Q: What is the starting design, and how does it sit on its target?

A: It is an antibody Fv against an AsnC/Lrp ligand binding domain-containing transcription regulator from Actinomycetes.

Target: MVDPAAVGLGFEVLVNVTMEREDSATIGEFETALAAVREVRHAERLFGDPDYLLRVVTADLAGYAVLRDEKLATLPGVQRMTSTIVMKRIVEDRPLPVGPVHGTVRARPRRRQP

Starting design: VH: QVQLQQSGADLVRPGASVKLSCTASGFDSDGKNLHWVKQRPEQGLEWIGRISLGNGNTKYAPKFQDKATLTADTSSNTAYLQLSSLTSEDTAVYYCGRLGEDGSWGQGTTLTVSS VL: DIVMTQSQKLMSTSVGDRVSITCKASQIDVDDVAWYQQKPGQSPKPLIYLDFARYTGVPDRFTGSGSGTDFTLTINNVQSDDLADYFCLQTAQIPYTFGAGTKLELK

This is the structural model for those sequences.
């Protein structure tokens, strides 16, 4: 996956979406349409309010404004949409904090081990 | 250069219907939205709804759901606002506009409903 | 529906002044407020979108600010050409709603 900033897509916005209805047909139409929006890097359905959190990338603020009006706000069933501009990424894609390997046995005289 | 040209002023009787037009130029219609707004001096500006020029999908403010019908002709880049069962409350200036991209508005169409 | 309230209907000013026009939302976290200028007999002209961003061609003496429920359009160094009606619009929640407007006139 290409770093968005390296290809001129370094403007990032977190988008909260609240649906007008939560029946399965409305949700299905929304999620199908959402999957086709290429600027959406991540999308998660949440329990509670908001119903969805999207991570969106564009070239700049003006590009986000166009995307919001033309592709996001027009998604089926959207009641409310709010935007939070990402100012700085502190931690991203960090390796998992996995400990030493275990579960292979070793009946345990290891050693070795100290 | 986006330009929005609206149809001319109209005078109609109560109970009739009217169809106002808004023709867009200077952009590709695919994926673009046009919004309709009603302006009256004492009631201010009211958002009626929007239509996607590319696929005809619409969204209406609840208070206009039974008054207004938005349609579009993609081949001519023209959106239409039809208002039905006209009353004196429908006398207003009606604008089409683009709220997100360049924020441009048409020149407005004055509708007068009078007996 | 979100009600956008512009409490000042009319403001008097002088050329060169700094003027602040306010808009208050009836619900919290309205974060997509636009501002428009309208002169008599003309269609509205866009100034600000997304609370603070200027449309292309809008002079930098126009600034937008605010968050939550309180939003402000500030005009620095008012010019005679700035005498007009100003109104806010929220596009966070359907139906989209406008403030009632604030008229800026010369003292």

All structures and outcomes here are computed, not measured. Numbering runs sequentially along each chain; HC and LC mark the binder's heavy and light chains.

HC loops meet the target's acidic helical residues Asp69 and Glu70. The LC covers target Leu61, Tyr64 and Ala65, forms a salt bridge with target Arg68, and hydrogen-bonds along the target strand from Gln79 to Ser83. This design is the initial reference.

Q: What happens with HC glycine 100 to methionine plus LC isoleucine 28 to valine?

A: Predicted binding is about unchanged. HC Gly100 only grazes target Ala65 and Asp69, whereas methionine packs against target Arg68 and Asp69, and HC Glu101 shifts from target Val66 to Asp69. LC Val28 keeps the backbone hydrogen bond to target Arg80. The reference stays.

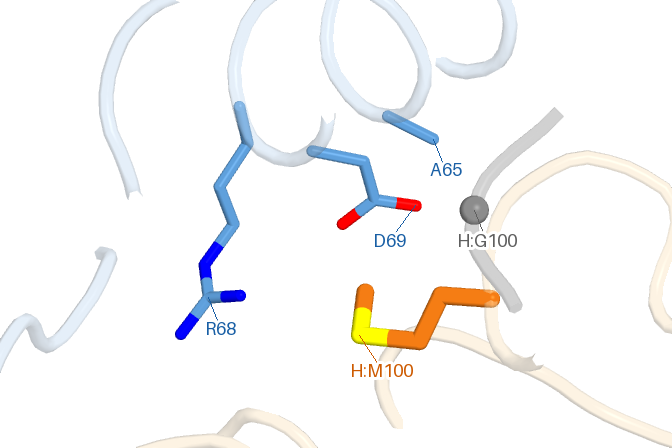
HC glycine 100 to methionine beside target Ala65, Arg68 and Asp69, with the old side chain gray, the new orange and target residues blue. The close-ups each come from a single predicted structure, whose polar contacts are dashed; some don't hold up in repeat predictions, and the text doesn't count them.

Q: And HC glycine 100 to arginine?

A: This is predicted to impair binding severely, and no reliable pose emerges. Target Asp69 might seem to invite a positive charge, but target Arg68 is also close, so repulsion or crowding may be responsible.

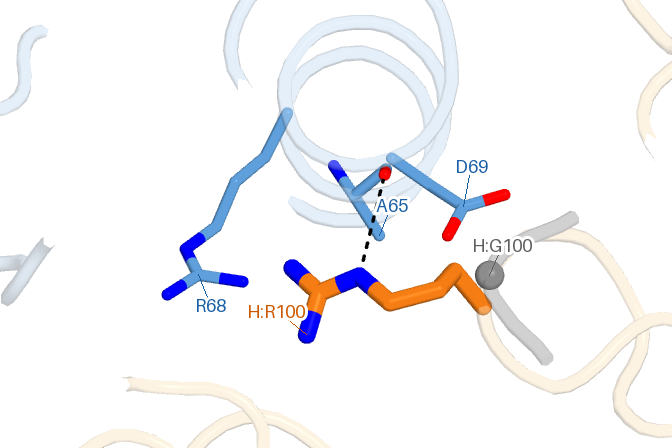
HC glycine 100 to arginine near target Ala65, Arg68 and Asp69.

Q: What about HC arginine 50 to lysine?

A: It is a far poorer predicted binder, with no dependable placement. HC Arg50 hydrogen-bonds to the backbone of target Ala73 and rests against Thr74. Lysine keeps the charge, so arginine's reach and flat, hydrogen-bonding tip probably matter.

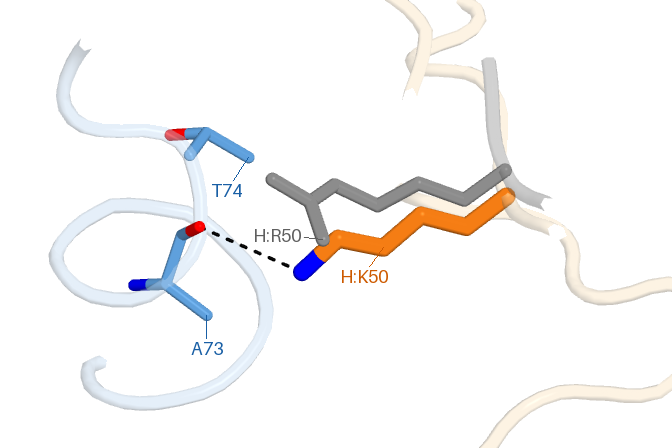
HC arginine 50 to lysine near target Ala73 and Thr74.

Q: How does LC tyrosine 49 to asparagine fare with LC threonine 91 to histidine?

A: The pair is predicted to impair binding greatly, leaving the pose uncertain. In the reference, LC Tyr49 packs against target Ala65 and the LC Thr91 backbone hydrogen-bonds to target Arg68. Asparagine may cover too little, or histidine may crowd its neighbours.

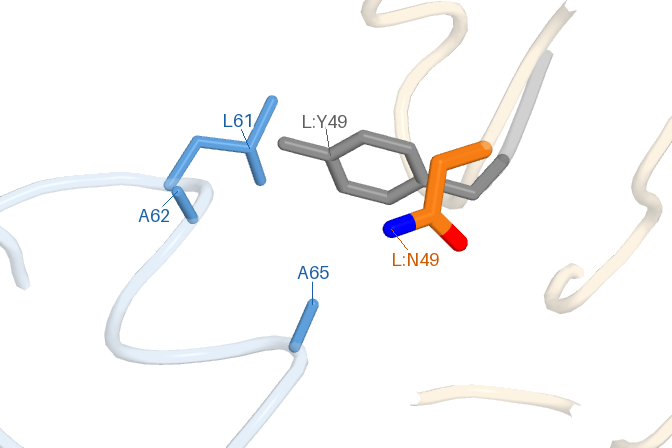
LC tyrosine 49 to asparagine, laid onto the reference pose, near target Leu61, Ala62 and Ala65.

Q: HC glycine 100 to proline, with LC phenylalanine 52 to leucine?

A: This design is a much poorer predicted binder and cannot be placed with confidence. Proline could distort the HC loop, while leucine could weaken the packing of LC Phe52 against target Leu61 and Ile85. Their effects cannot be separated.

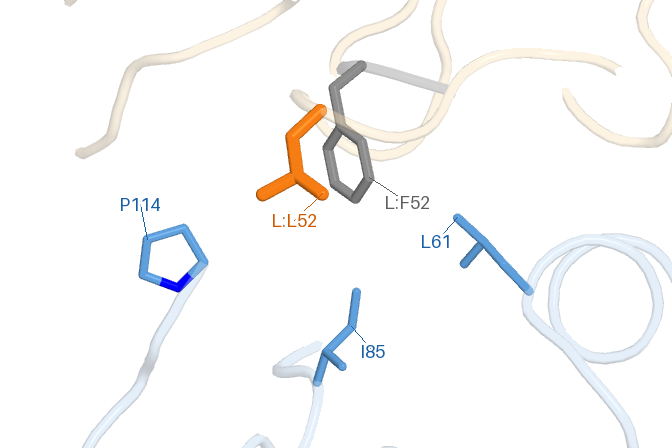
LC phenylalanine 52 to leucine near target Leu61, Ile85 and Pro114.

Q: What does LC isoleucine 28 to leucine do?

A: It leaves predicted binding much the same. The backbone hydrogen bond to target Arg80 fades to a slight contact. With the valine result, this suggests the position tolerates similar aliphatic side chains.

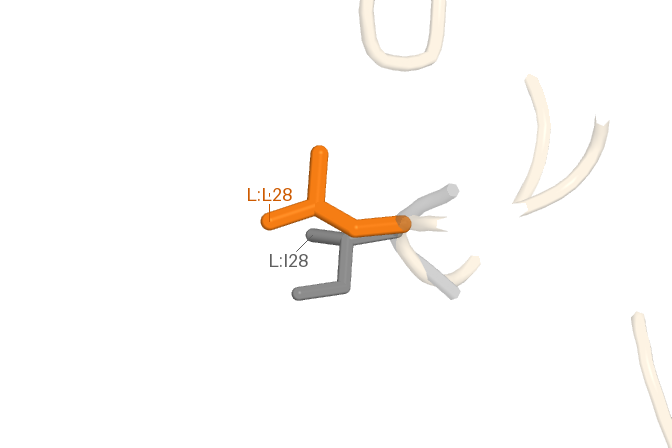
LC isoleucine 28 to leucine, with no target residue near enough to draw.

Q: And HC glycine 31 to arginine with LC tyrosine 49 to methionine?

A: Together they are predicted to impair binding sharply, with no trustworthy pose. HC Gly31 only brushes target Glu70, which could suit arginine, but methionine removes the ring that lies against target Ala65. This design alone cannot assign the blame.

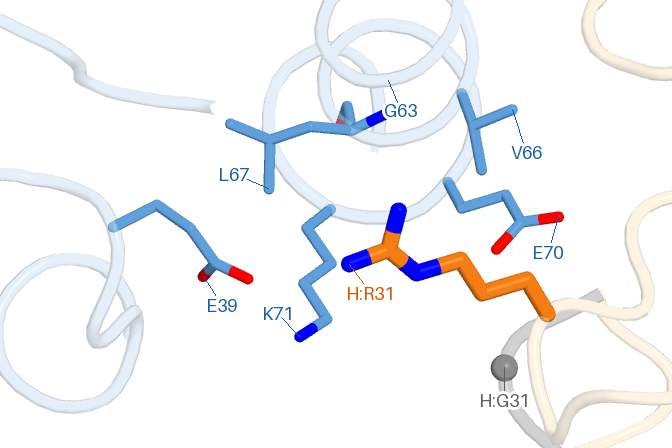
HC glycine 31 to arginine, laid onto the reference pose, near target Glu39, Gly63, Val66, Leu67, Glu70 and Lys71.

Q: What about LC aspartate 32 to leucine with LC tyrosine 49 to aspartate?

A: This is a far poorer predicted binder, again without a settled pose. Leucine cannot form LC Asp32's salt bridge with target Arg68, and aspartate puts charge beside nonpolar target Ala65. Either could be costly. The reference is still the starting design.

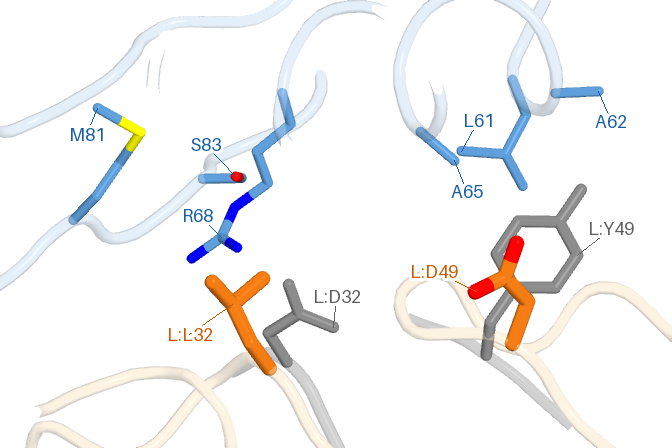
LC aspartate 32 to leucine and tyrosine 49 to aspartate, laid onto the reference pose, near target Leu61, Ala62, Ala65, Arg68, Met81 and Ser83.

Q: How about LC glutamine 93 to aspartate?

A: The substitution is predicted to improve binding. Glutamine packs against target Arg80 and hydrogen-bonds to it; aspartate keeps the packing and forms a salt bridge. Matching that positive charge probably explains the gain, and this design becomes the reference.

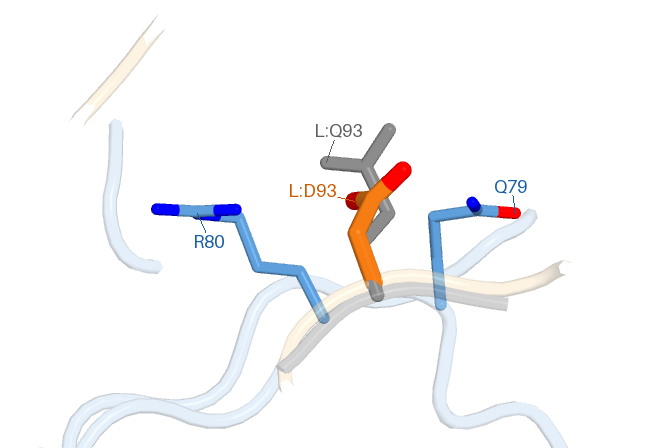
LC glutamine 93 to aspartate beside target Gln79 and Arg80.

Q: HC serine 52 to phenylalanine, together with HC asparagine 57 to glutamine?

A: The result is a poorer predicted binder. Neither original residue touches the target consistently. Phenylalanine now packs against target Thr74 and glutamine hydrogen-bonds to that residue's backbone, but LC Leu50 loses its packing with target Ala65. The new contacts may come at the expense of fit elsewhere, and the reference stays.

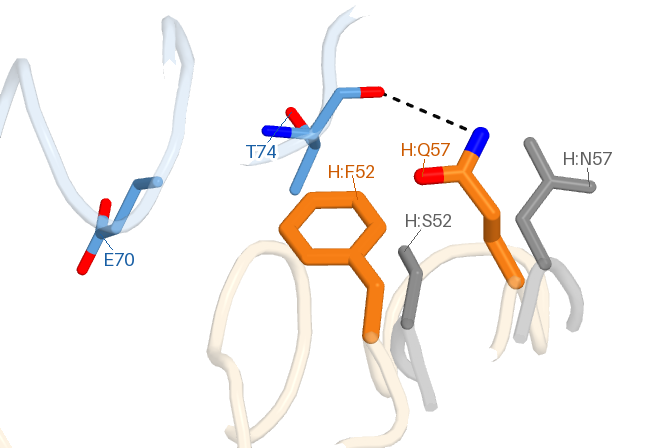
HC serine 52 to phenylalanine and asparagine 57 to glutamine near target Glu70 and Thr74.

Q: What follows from HC glutamate 101 to serine plus LC valine 30 to glycine?

A: They are predicted to improve binding, and both enter the reference. Serine, like glutamate, only skims target Asp69, but it removes a negative charge near Asp69 and Glu70, which may ease repulsion. LC position 30 moves its light contact from target Arg80 to Thr82 and Ser83.

HC Lys32 trades its salt bridge and packing with target Glu70 for a backbone hydrogen bond, HC Asn33 gains contact with Glu70, and LC Asp29 loses its backbone bond to target Arg80. Neither substitution can be credited alone.

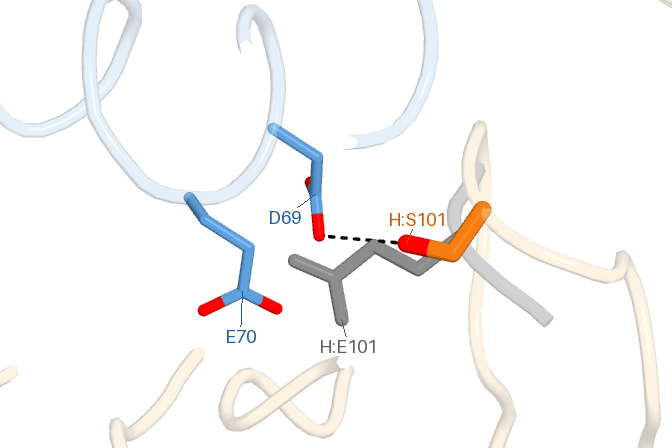
HC glutamate 101 to serine near target Asp69 and Glu70.

Q: And HC asparagine 33 to aspartate?

A: It is predicted to impair binding heavily. Asparagine hydrogen-bonds to the backbone of target Asp69 and engages Glu70; aspartate merely grazes target Thr74. HC Lys32 regains its salt bridge, but hydrogen bonds from HC His35 to target Asp69 and from LC Gln27 to target Arg80 disappear. Replacing a hydrogen-bond donor with a negative charge probably clashes with this acidic patch.

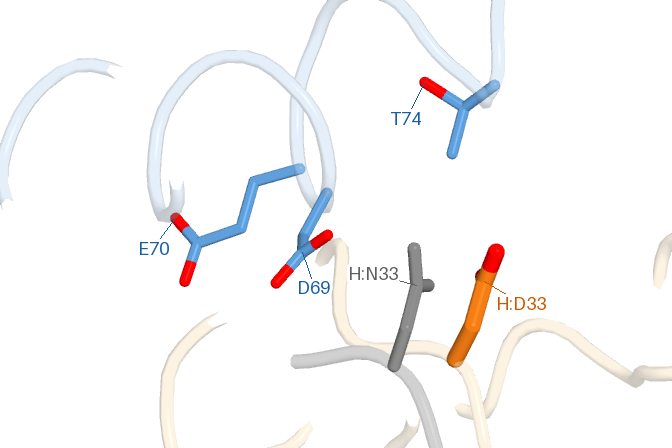
HC asparagine 33 to aspartate near target Asp69, Glu70 and Thr74.

Q: What does HC serine 52 to phenylalanine do by itself?

A: Predicted binding holds roughly steady. The ring packs against target Thr74 and HC Ser101 settles against target Asp69, but HC Lys32 and Asn33 lose contacts with target Glu70. These changes may cancel, and the substitution is not kept.

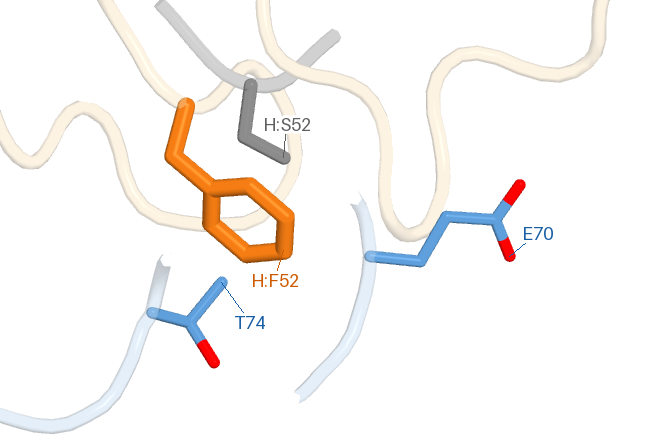
HC serine 52 to phenylalanine near target Glu70 and Thr74.

Q: And HC asparagine 57 to glutamine alone?

A: It makes little difference to predicted binding and is not kept either. The longer side chain only just reaches target Thr74. The earlier loss may need both substitutions, although the reference has changed since then.

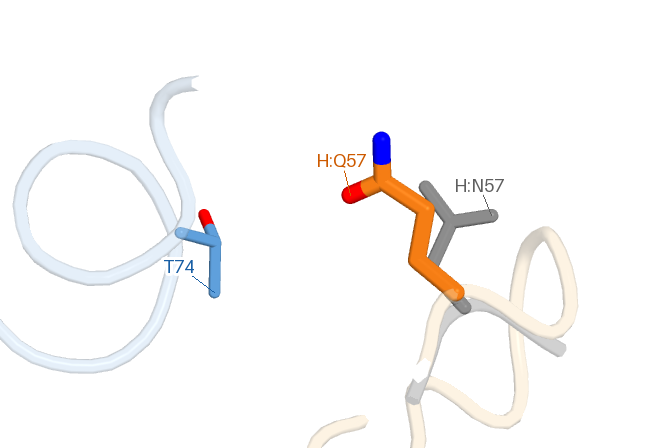
HC asparagine 57 to glutamine near target Thr74.

Q: What about HC glycine 31 to arginine with HC glycine 100 to leucine?

A: This is a better predicted binder and becomes the reference. Where the glycines make only faint contact, arginine packs against target Glu70 and leucine against target Asp69, while HC Lys32 and Asn33 give up contacts with Glu70. Arginine's charge may suit the acidic surface, though no salt bridge appears, and neither substitution is isolated. Its acceptance here casts suspicion on LC Met49 in the earlier pairing, albeit on a different reference.

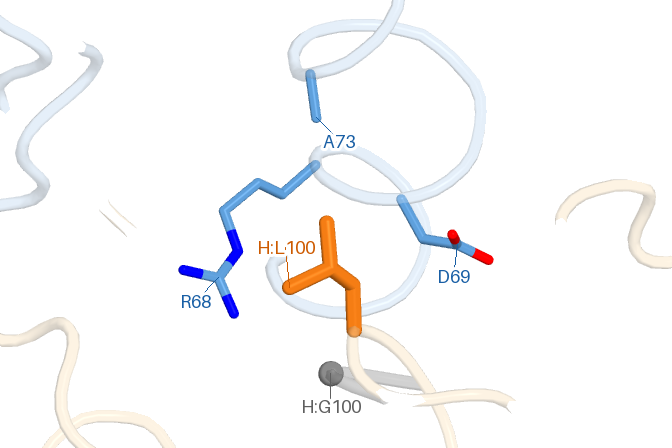
HC glycine 100 to leucine near target Arg68, Asp69 and Ala73.

Q: Which design is best overall?

A: That one, a far better predicted binder than the start, with a confidently modelled interface. It carries HC Arg31, Leu100 and Ser101, and LC Gly30 and Asp93.

Final design: VH: QVQLQQSGADLVRPGASVKLSCTASGFDSDRKNLHWVKQRPEQGLEWIGRISLGNGNTKYAPKFQDKATLTADTSSNTAYLQLSSLTSEDTAVYYCGRLLSDGSWGQGTTLTVSS VL: DIVMTQSQKLMSTSVGDRVSITCKASQIDGDDVAWYQQKPGQSPKPLIYLDFARYTGVPDRFTGSGSGTDFTLTINNVQSDDLADYFCLQTADIPYTFGAGTKLELK

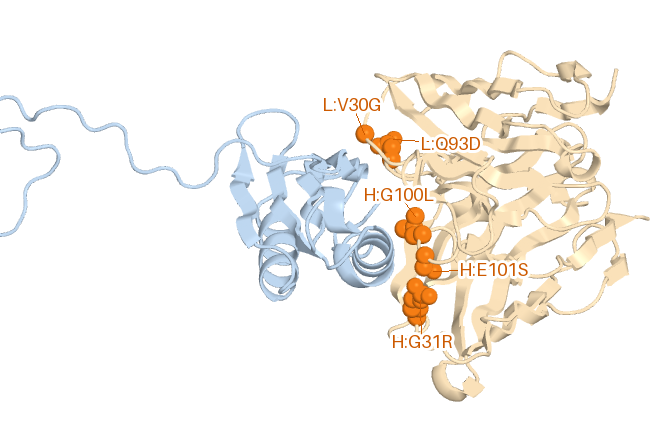
The final complex, with the target pale blue, the binder pale orange and side chains that differ from the start as orange spheres.

Q: What does this target want from a binder?

A: The predictions favor acidic partners for its arginines: LC Asp93 for target Arg80 and, less directly tested, LC Asp32 for target Arg68. LC Ala92, Ile94 and Asp31 hold the target strand through backbone hydrogen bonds. LC Tyr49, Leu50 and Phe52 provide bulky hydrophobic cover for target Leu61, Tyr64, Ala65 and Ile85; every design replacing that tyrosine or phenylalanine fares badly, though always with a second substitution.

Around target Asp69 and Glu70, the predictions favor a neutral donor at HC 33, with the best design adding arginine at HC 31, leucine at HC 100 and serine at HC 101. HC Arg50 anchors the backbone of target Ala73, and HC Lys59 pairs with target Glu20. They argue against aspartate at HC 33, lysine at HC 50, and arginine or possibly proline at HC 100, and show no reward for extra bulk toward target Thr74.